# Reshaping a minibinder against a Microbacteriaceae SRPBCC protein

The target, an SRPBCC family protein from Microbacteriaceae: MNTIEVRGEVAAPASEVWSLLGDFGGVASWNPFVENARIDGDGIGMTRTVTAAGGARVIERLDVHDDDARHIRYTVELESGARSIADIRLEAGRDDTTAVVWQSIREGALTDEQQNSIIATLRSRIDALAEALTRRCTEERAS

The starting design, a 64-residue minibinder: MDKYVIVDLKTGEELTPQSFVFLSEEIIDDGPFVLYVNGRPLPPMSKDKILKAAIEIVFAEKKQ

Folding the sequences together gives this model.
């Protein structure tokens, strides 16, 4: 198993961030890279079929959901058959901020170049998601 | 509305900005990539540069 962790900073209270990240079925409402999500089942083991514009599609299965710990984990399966695990925990910060601690967990050995590429990718994507969450929380407070 | 296509010059694969970001963990090569805007190519970019450009495009499109 190969674990890569990145942290994003959201300028909003952890409860507000959790209302979005912790809502497994509502991902399309806040994630700008998701066009739509089709939900099957409920609770642990439920799936969301997530689609981007252009037809890219993944199936994600909910494995852990803990409101008290603000912890969500799901398995991601690509059409290629490749699988990974997303593990996300929120940590409340000072002044109504939240750290989003995002782990990508994958099987197999990676070269140093592959590892560095995935780290850079996650850095950019999690920073973008944190910005999206900040904007969404800010807009909801202003309305 | 502008049309965007990203081409991986190593593989020939074509992706939209949204699909590129969505599949970014699976794209393990460092390019080069070419972004076409309404059919006009920009200079080739590394994976990191093209990913940041794709993110900006998606944010700009969602604001509309």
């Amino acid at each position: 198993m190969n674990t890569i962790e990145v942290r994003g900073e959201v300028a909003a209270p952890a409860s507000e961030v959790w209302s979005l990240l912790g809502d497994f079925g509502g991902v399309a409402s806040w994630n700008p890279f998701v066009e739509n999500a089709r939900i099957d089942g409920d609770g642990i083991g439920m799936t969301r079929t997530v689609t981007a514009a252009g037809g890219a599609r993944v199936i994600e299965r909910l494995d852990v959901h803990d409101d008290d710990a603000r912890h969500i984990r799901y398995t991601v399966e690509l059409e290629s058959g490749a699988r990974s695990i997303a593990d996300i925990r929120l940590e409340a910060g000072r002044d109504d901020t939240t750290a989003v601690v995002w782990q990508s967990i994958r099987e197999g050995a990676l070269t140093d170049e592959q590892q560095n590429s995935i780290i850079a990718t996650l850095r950019s994507r999690i920073d973008a998601l944190a910005e999206a969450l900040t904007r969404r929380c800010t807009e909801e407070r202003a309305s | 509305m502008d049309k965007y296509v990203i081409v991986d010059l190593k593989t020939g694969e074509e992706l939209t900005p949204q699909s590129f970001v969505f599949l970014s963990e699976e794209i393990i090569d460092d390019g080069p990539f070419v972004l076409y805007v309404n059919g006009r190519p920009l200079p080739p970019m590394s994976k990191d540069k093209i990913l940041k450009a794709a993110i900006e495009i998606v944010f700009a499109e969602k604001k509309q």

The site had a greasy patch formed by the target's Pro32, Phe33, Val50, Ala52 and Val58, a polar area around its Ser104, Arg106 and Arg125, and a helix carrying Thr121 and Ser124. The binder laid its helix 1 on the patch, ran the following loop past the arginines, and rested its helix 2 against the target helix.

Nothing here was measured: the structures and all effects on binding were computed predictions, presumably reasonable guesses. Each variant was built on the running best and compared with it, and its swaps were kept only if it took that place.

## Helix 1 and the loop after it

L23F+E26P scored far below the starting design. The binder's Leu23 had rested on target Ala56, while Glu26 had lain against target Leu78 and formed a salt bridge with Arg106. The variant could not be placed reliably on the target. Proline removes the charge and restricts the backbone, which may have mattered, but the two swaps could not be separated.

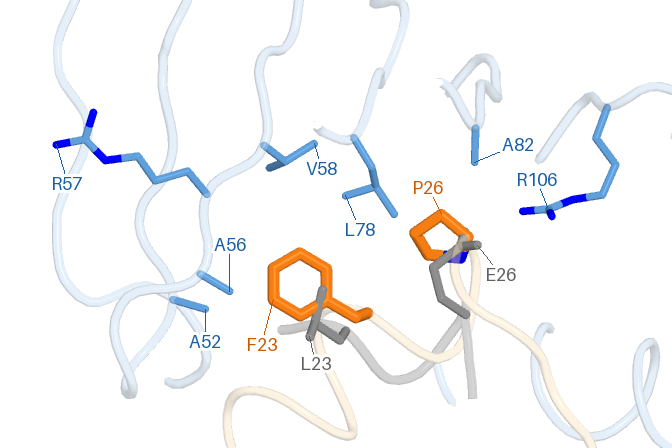
L23F+E26P near target Ala56, Leu78 and Arg106, with old side chains in gray, new ones in orange and target residues in blue. These views use one predicted model apiece and draw its polar contacts as dashes; the description keeps to bonds found in a majority of the models.

V5I+Q18K scored below the running best. Binder position 5, in a strand, made no lasting contact with either side chain. In helix 1, Gln18 had hydrogen-bonded to the backbone of target Pro32 and Ala53, whereas lysine merely leaned on Ala53. Losing those bonds was a plausible cost, although contacts also shifted elsewhere.

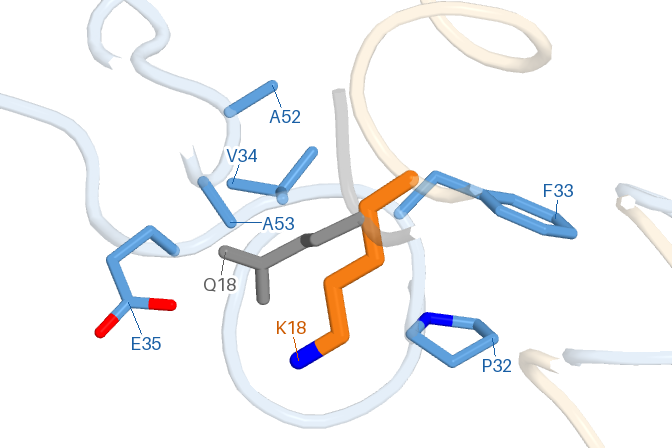
Q18K beside target Pro32, Phe33 and Ala53.

S19H+I27Y also came in below the starting design. The binder's Ser19 had bonded to the backbone of target Ala53; histidine gave that up and lay against Ala56. A small hydroxyl probably fitted this turn better than a ring. Binder position 27, in the loop, held no consistent contact before or after.

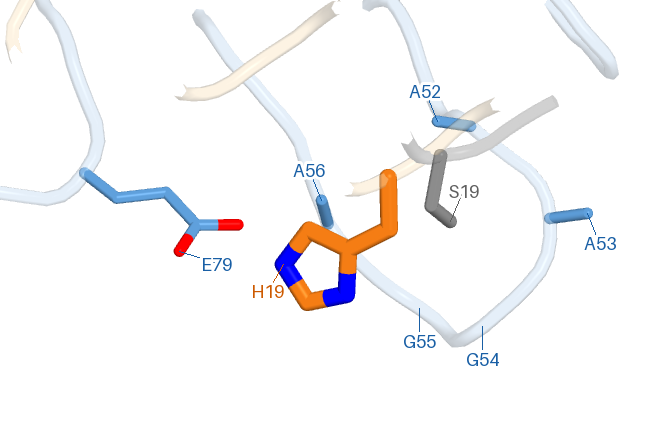
S19H near target Ala53 and Ala56.

## The two helices and their connecting loop

With Q18M+I55Y+V58N, the score fell far below the running best, and no dependable binding arrangement emerged. Methionine could not repeat the hydrogen bonds of the binder's Gln18. In helix 2, Ile55 and Val58 had both touched target Phe33, so a bulky tyrosine and a polar asparagine may have disturbed that nonpolar contact.

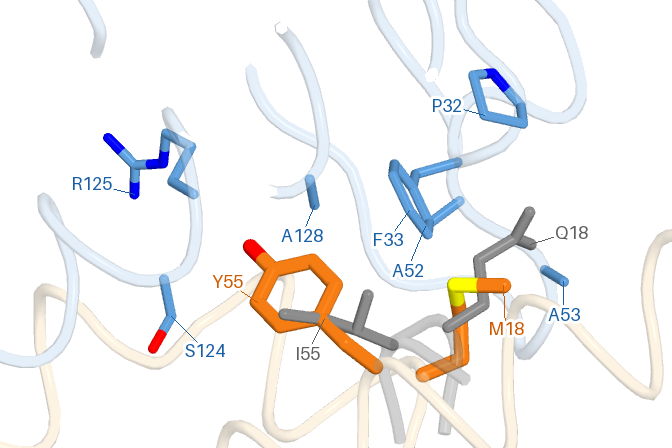
I55Y and Q18M around target Phe33, Ala53 and Ser124.

Q18R+I28S+L51T scored above the starting design. The binder's Arg18 kept the bond to the backbone of target Pro32. In the loop, Ile28 had only grazed the target, but Ser28 made a backbone hydrogen bond to its Gln114. In helix 2, Leu51 had sat on target Thr121 and Ser124, whereas Thr51 bonded to Ser117. Binder Ser24 and Asp30 also gained bonds to target Thr121 and Thr111, though Glu26 lost its salt bridge. Small hydroxyl-bearing residues may have suited this polar end of the target helix. All three swaps were carried forward.

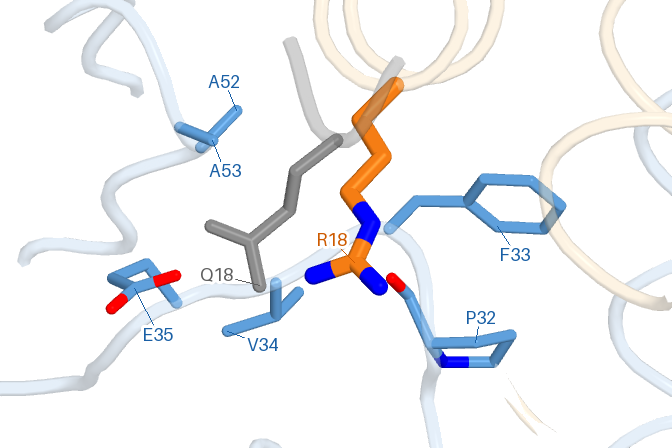
Q18R beside target Pro32, Phe33 and Ala53.

T16S+D30P+T51L+F59K landed far below the new running best, without a trustworthy model of the complex. The binder's Thr16 had hardly reached the target, but Asp30 and Thr51 had bonded to target Thr111 and Ser117, which proline and leucine side chains cannot do. Lysine also replaced Phe59, a helix 2 ring spread across target Pro32, Phe33 and Ala128. Any of these losses could have contributed.

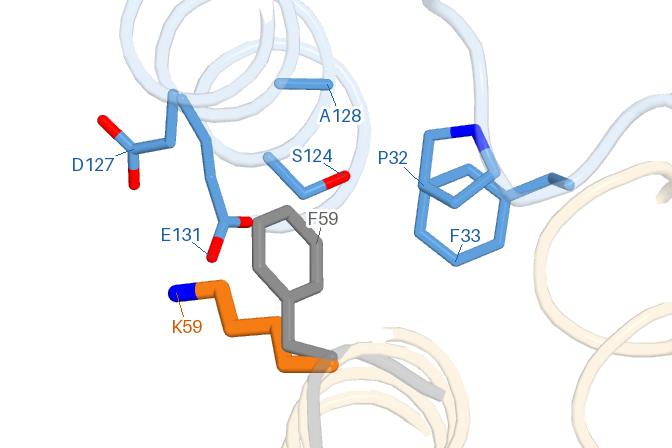
F59K, laid onto the earlier design's pose, near target Pro32, Phe33 and Ala128.

T16L+S19K+F22L+S46N scored below the running best. The binder's Leu16 settled on target Ala53, but Lys19 lost serine's bond to that residue's backbone, and Asn46 lost serine's bond to target Glu113. Binder Leu22 covered less of the greasy patch than phenylalanine, while keeping target Val50, Ala52 and Val58. The missing hydrogen bonds offered one possible explanation.

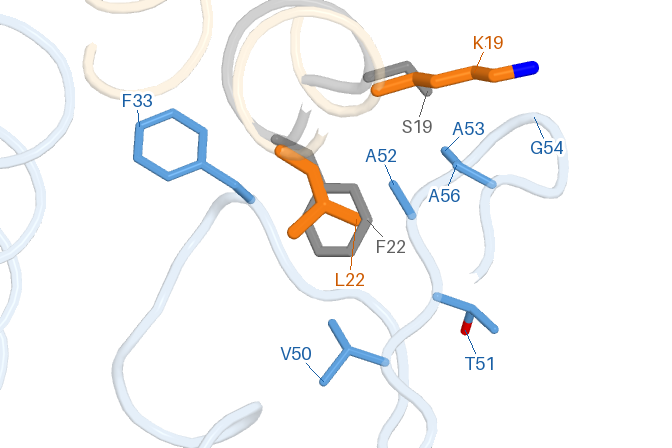
F22L and S19K near target Val50, Ala52, Ala53 and Ala56.

For R18N+E26S+D30N, the score was far below the running best. Yet the binder's Asn18 still bonded to target Pro32, Ser26 still touched Leu78, and Asn30 still bonded to Thr111. Binder positions 30 and 48 lost touch with target Glu113, but such modest changes did not explain so large a drop.

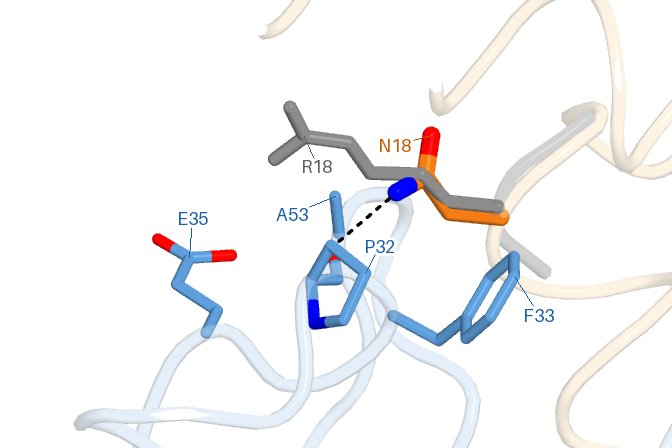
R18N beside target Pro32 and Ala53.

L23H+E25R scored far below the running best and left the binder's position uncertain. Histidine put a polar ring where binder Leu23 had met target Ala56. Glu25, in the binder's loop, had bonded to target Ser104 and formed salt bridges with both Arg106 and Arg125. An arginine there would be expected to repel both partners.

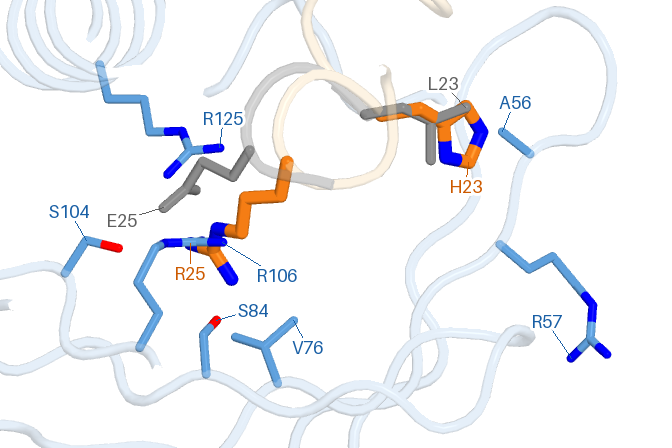
E25R and L23H, laid onto the earlier design's pose, near target Arg106, Arg125 and Ala56.

## The greasy patch and its neighbors

F22A+F59Y fell far below the running best. The binder's Phe22 had reached across the patch, while alanine only brushed target Phe33 and Ala52, probably leaving it underfilled. Binder Tyr59 gained bonds to the backbone of target Ser124 and Ala128 but kept little of phenylalanine's broad packing.

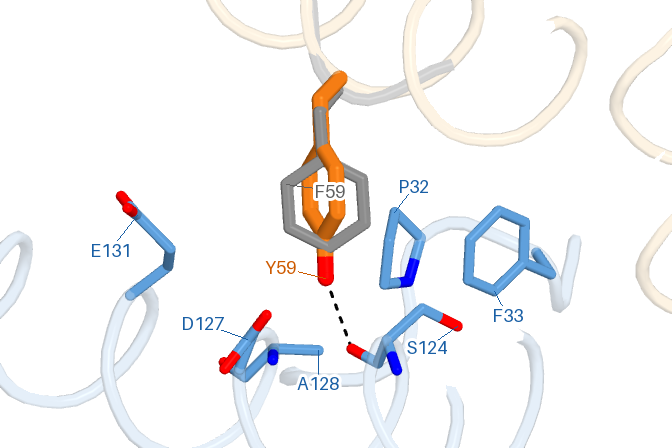
F59Y among target Pro32, Phe33, Ser124 and Ala128.

R18Q+F22L scored above the running best. The binder's restored Gln18 lay against target Phe33 and Ala53, without arginine's bond to Pro32. Leu22 touched less than phenylalanine had, but still covered target Val50, Ala52, Ala56 and Val58. Binder Ser19 gained a bond to the backbone of target Ala56, and Ile55 reached Phe33, suggesting that the helices had seated better. Leucine had appeared earlier in a lower-scoring variant, so its companions evidently mattered. Both swaps were kept.

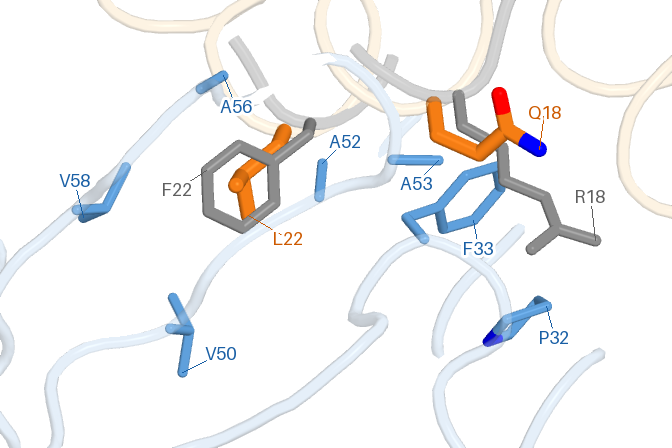
F22L and R18Q near target Phe33, Val50, Ala53 and Val58.

S24D+E25I+I55V scored far below this new running best, and the model found no convincing way to seat it. The binder's Ser24 had bonded to target Thr121, and Ile55 had touched target Phe33, Ala120 and Ser124, a longer reach for valine. Isoleucine at binder position 25 removed the charge facing the target's arginines, which a neighboring aspartate apparently could not make up for.

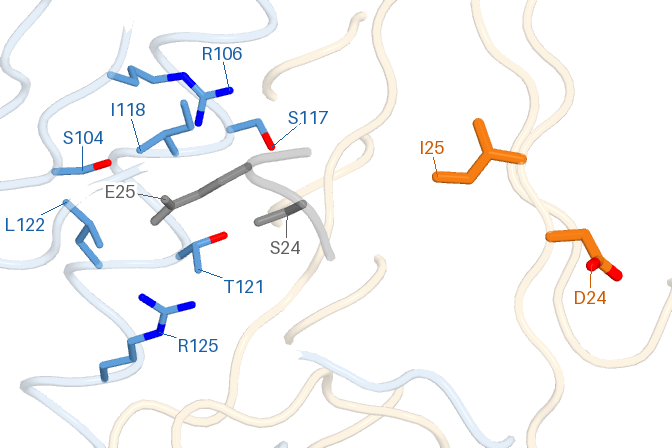
E25I and S24D, laid onto the earlier design's pose, near target Arg106, Thr121 and Arg125.

Q18I+L22I came out far below the running best. The binder's Ile18 touched target Ala52 instead of Ala53, and Ile22 gained target Phe33 but lost Val50 and Ala52. Binder Ser19 also lost its bond to target Ala56. Isoleucine branches close to the backbone, and two of them may have changed how helix 1 sat.

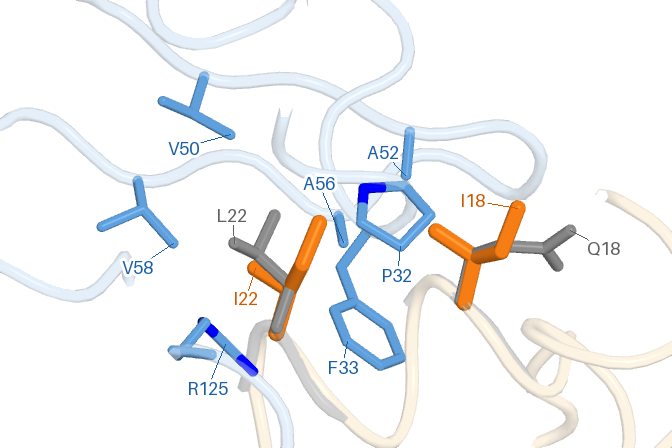
L22I and Q18I near target Phe33, Val50, Ala52 and Val58.

Q18E+S19D+T51L likewise scored far below the running best. The binder's Glu18 kept only target Phe33, Asp19 bonded to the backbone of target Gly54 instead of Ala53, and Leu51 lost threonine's bond to target Ser117. Binder Thr16 also let go of target Ala53, and Glu25 of Ser104. Two acids beside a largely nonpolar surface may have been costly to shield from water.

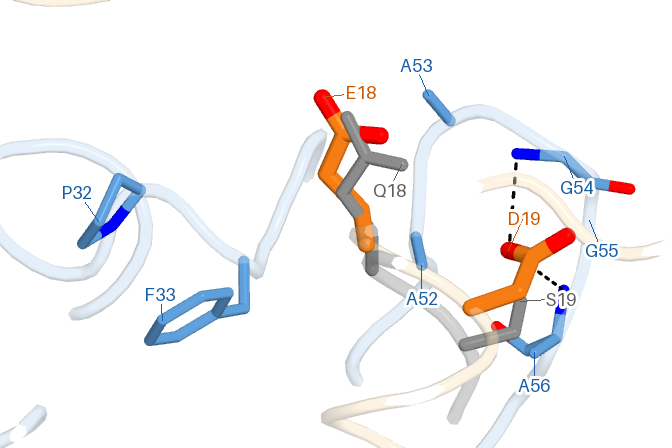
S19D and Q18E beside target Phe33, Ala53, Gly54 and Ala56.

T16W+S19F+D48Y+F59Y put the score far below the running best, with no reliable placement. The binder's Thr16 and Ser19 had both bonded to the backbone of target Ala53, where large rings probably did not fit. In helix 2, tyrosines replaced Asp48, beside target Glu113 and Asn116, and the broadly packed Phe59. Removing the like charge near Glu113 did not rescue the combination.

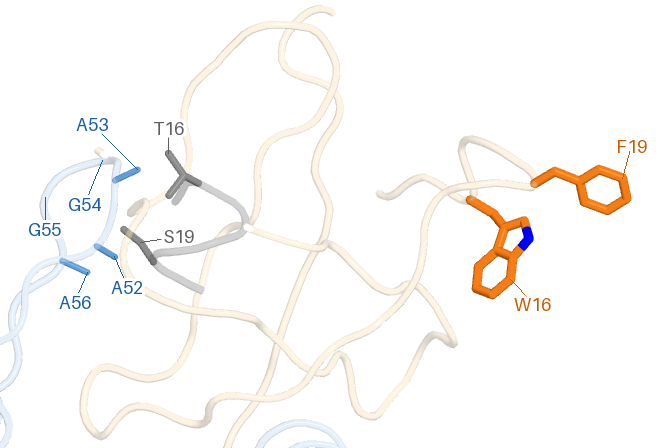
S19F and T16W, laid onto the earlier design's pose, along target Ala52 to Ala56.

## The loop facing the target's strands

E25I+K52Y scored far below the running best and gave no credible complex. The binder's Lys52, in helix 2, had touched only target Ala120. Glu25 had held both target arginines and Ser104, making its loss the likelier cause.

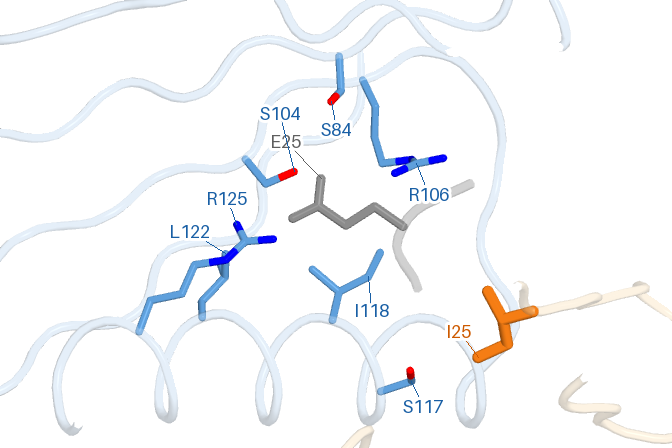
E25I, laid onto the earlier design's pose, near target Ser104, Arg106 and Arg125.

E26R+D29N+D30Q+K62Q also finished far below the running best, its placement unresolved. The binder's Glu26 had touched target Leu78, Asp29 had grazed Gln114, Asp30 had bonded to Thr111, and Lys62 had leaned on Pro32. The loop lost three acids and gained a positive charge, perhaps unwelcome near target Arg106.

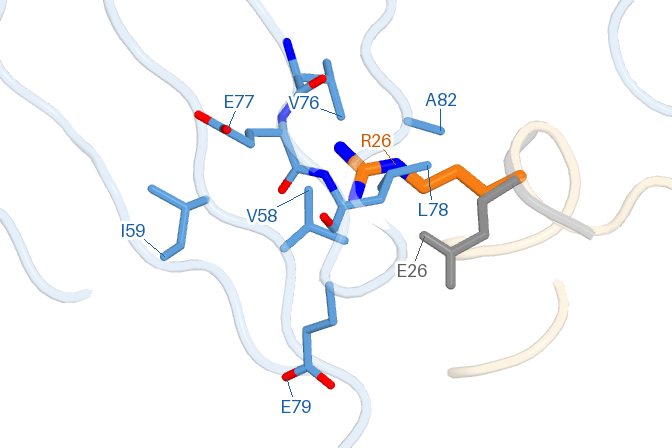
E26R, laid onto the earlier design's pose, near target Val76, Leu78 and Ala82.

With E25Y+V58L, the design scored far below the running best. The binder's Tyr25 lay against target Val76 and Ile118, but both salt bridges and the bond to Ser104 were gone. Binder Leu58 kept target Phe33 and lost Pro32, while Phe59 lost Phe33. The added nonpolar contact seemed a poor substitute for charge pairing.

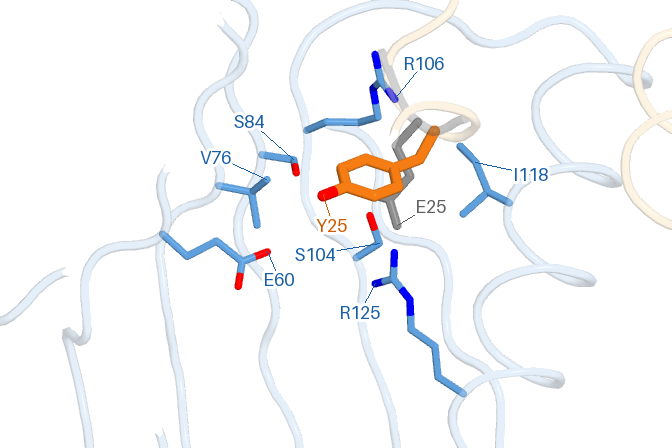
E25Y among target Val76, Arg106, Ile118 and Arg125.

S24T+E26F+D30E+K47L scored above the running best. The binder's Thr24 kept serine's bond to target Thr121 and added packing against Ser117 and Ile118. Where Glu26 had touched only target Leu78, Phe26 spread over Val76, Leu78, Ala82, Arg83 and Ser84. Binder Glu30 preserved the bond to target Thr111, and Leu47 added target Glu113 to lysine's contacts with Gln114 and Ser117. Covering more surface while keeping the salt bridges plausibly helped, though no swap was tested alone. All four were kept.

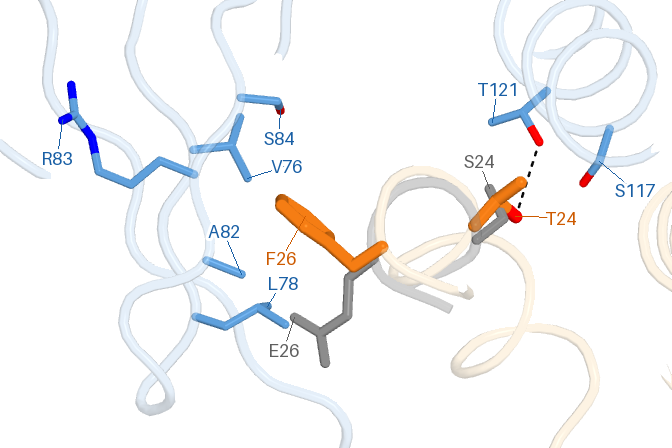
E26F and S24T near target Val76, Leu78, Ala82, Ser117 and Thr121.

## What the target asked of a binder

That variant was the best overall. It carried F22L+S24T+E26F+I28S+D30E+K47L+L51T, scored far above the starting design, and had a confidently predicted interface.

The final sequence: MDKYVIVDLKTGEELTPQSFVLLTEFISDEGPFVLYVNGRPLPPMSLDKITKAAIEIVFAEKKQ

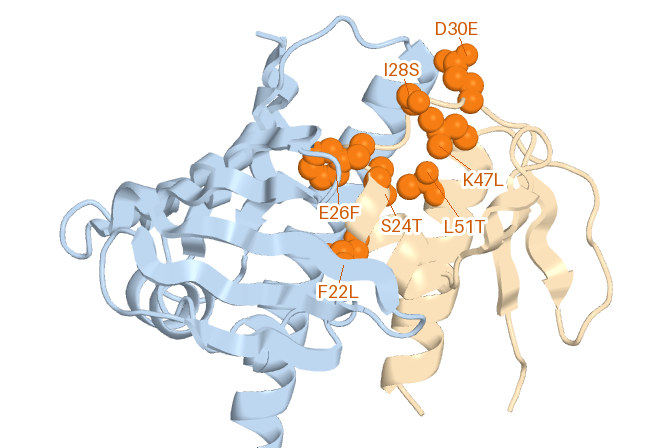
The final complex, with the target in pale blue, the binder in pale orange and side chains that differ from the start as orange spheres.

The predictions favored a glutamate at binder position 25, paired with target Arg106 and Arg125; every variant that replaced it scored far lower. Next to it, they favored a phenylalanine at 26, covering target Val76 and Leu78. The greasy patch suited leucine at binder position 22, with phenylalanine also workable, while the binder's Ile55, Val58 and Phe59 covered target Pro32, Phe33 and the adjoining helix.

Around these anchors, the models preferred small hydroxyl-bearing residues: binder Thr16 and Ser19 against the backbone near target Ala53, and Thr24 and Thr51 against target Thr121 and Ser117. The binder's Gln18 rested on target Ala53, while its Ser28, Glu30 and Leu47 met the stretch from target Thr111 to Ser117.

Because swaps came in groups, the warnings were inferences too. The predictions argued against bulk or charge at binder position 19, alanine or isoleucine at 22, proline in the loop, polar replacements for Phe59, and above all, giving up the acid that faced the target's two arginines.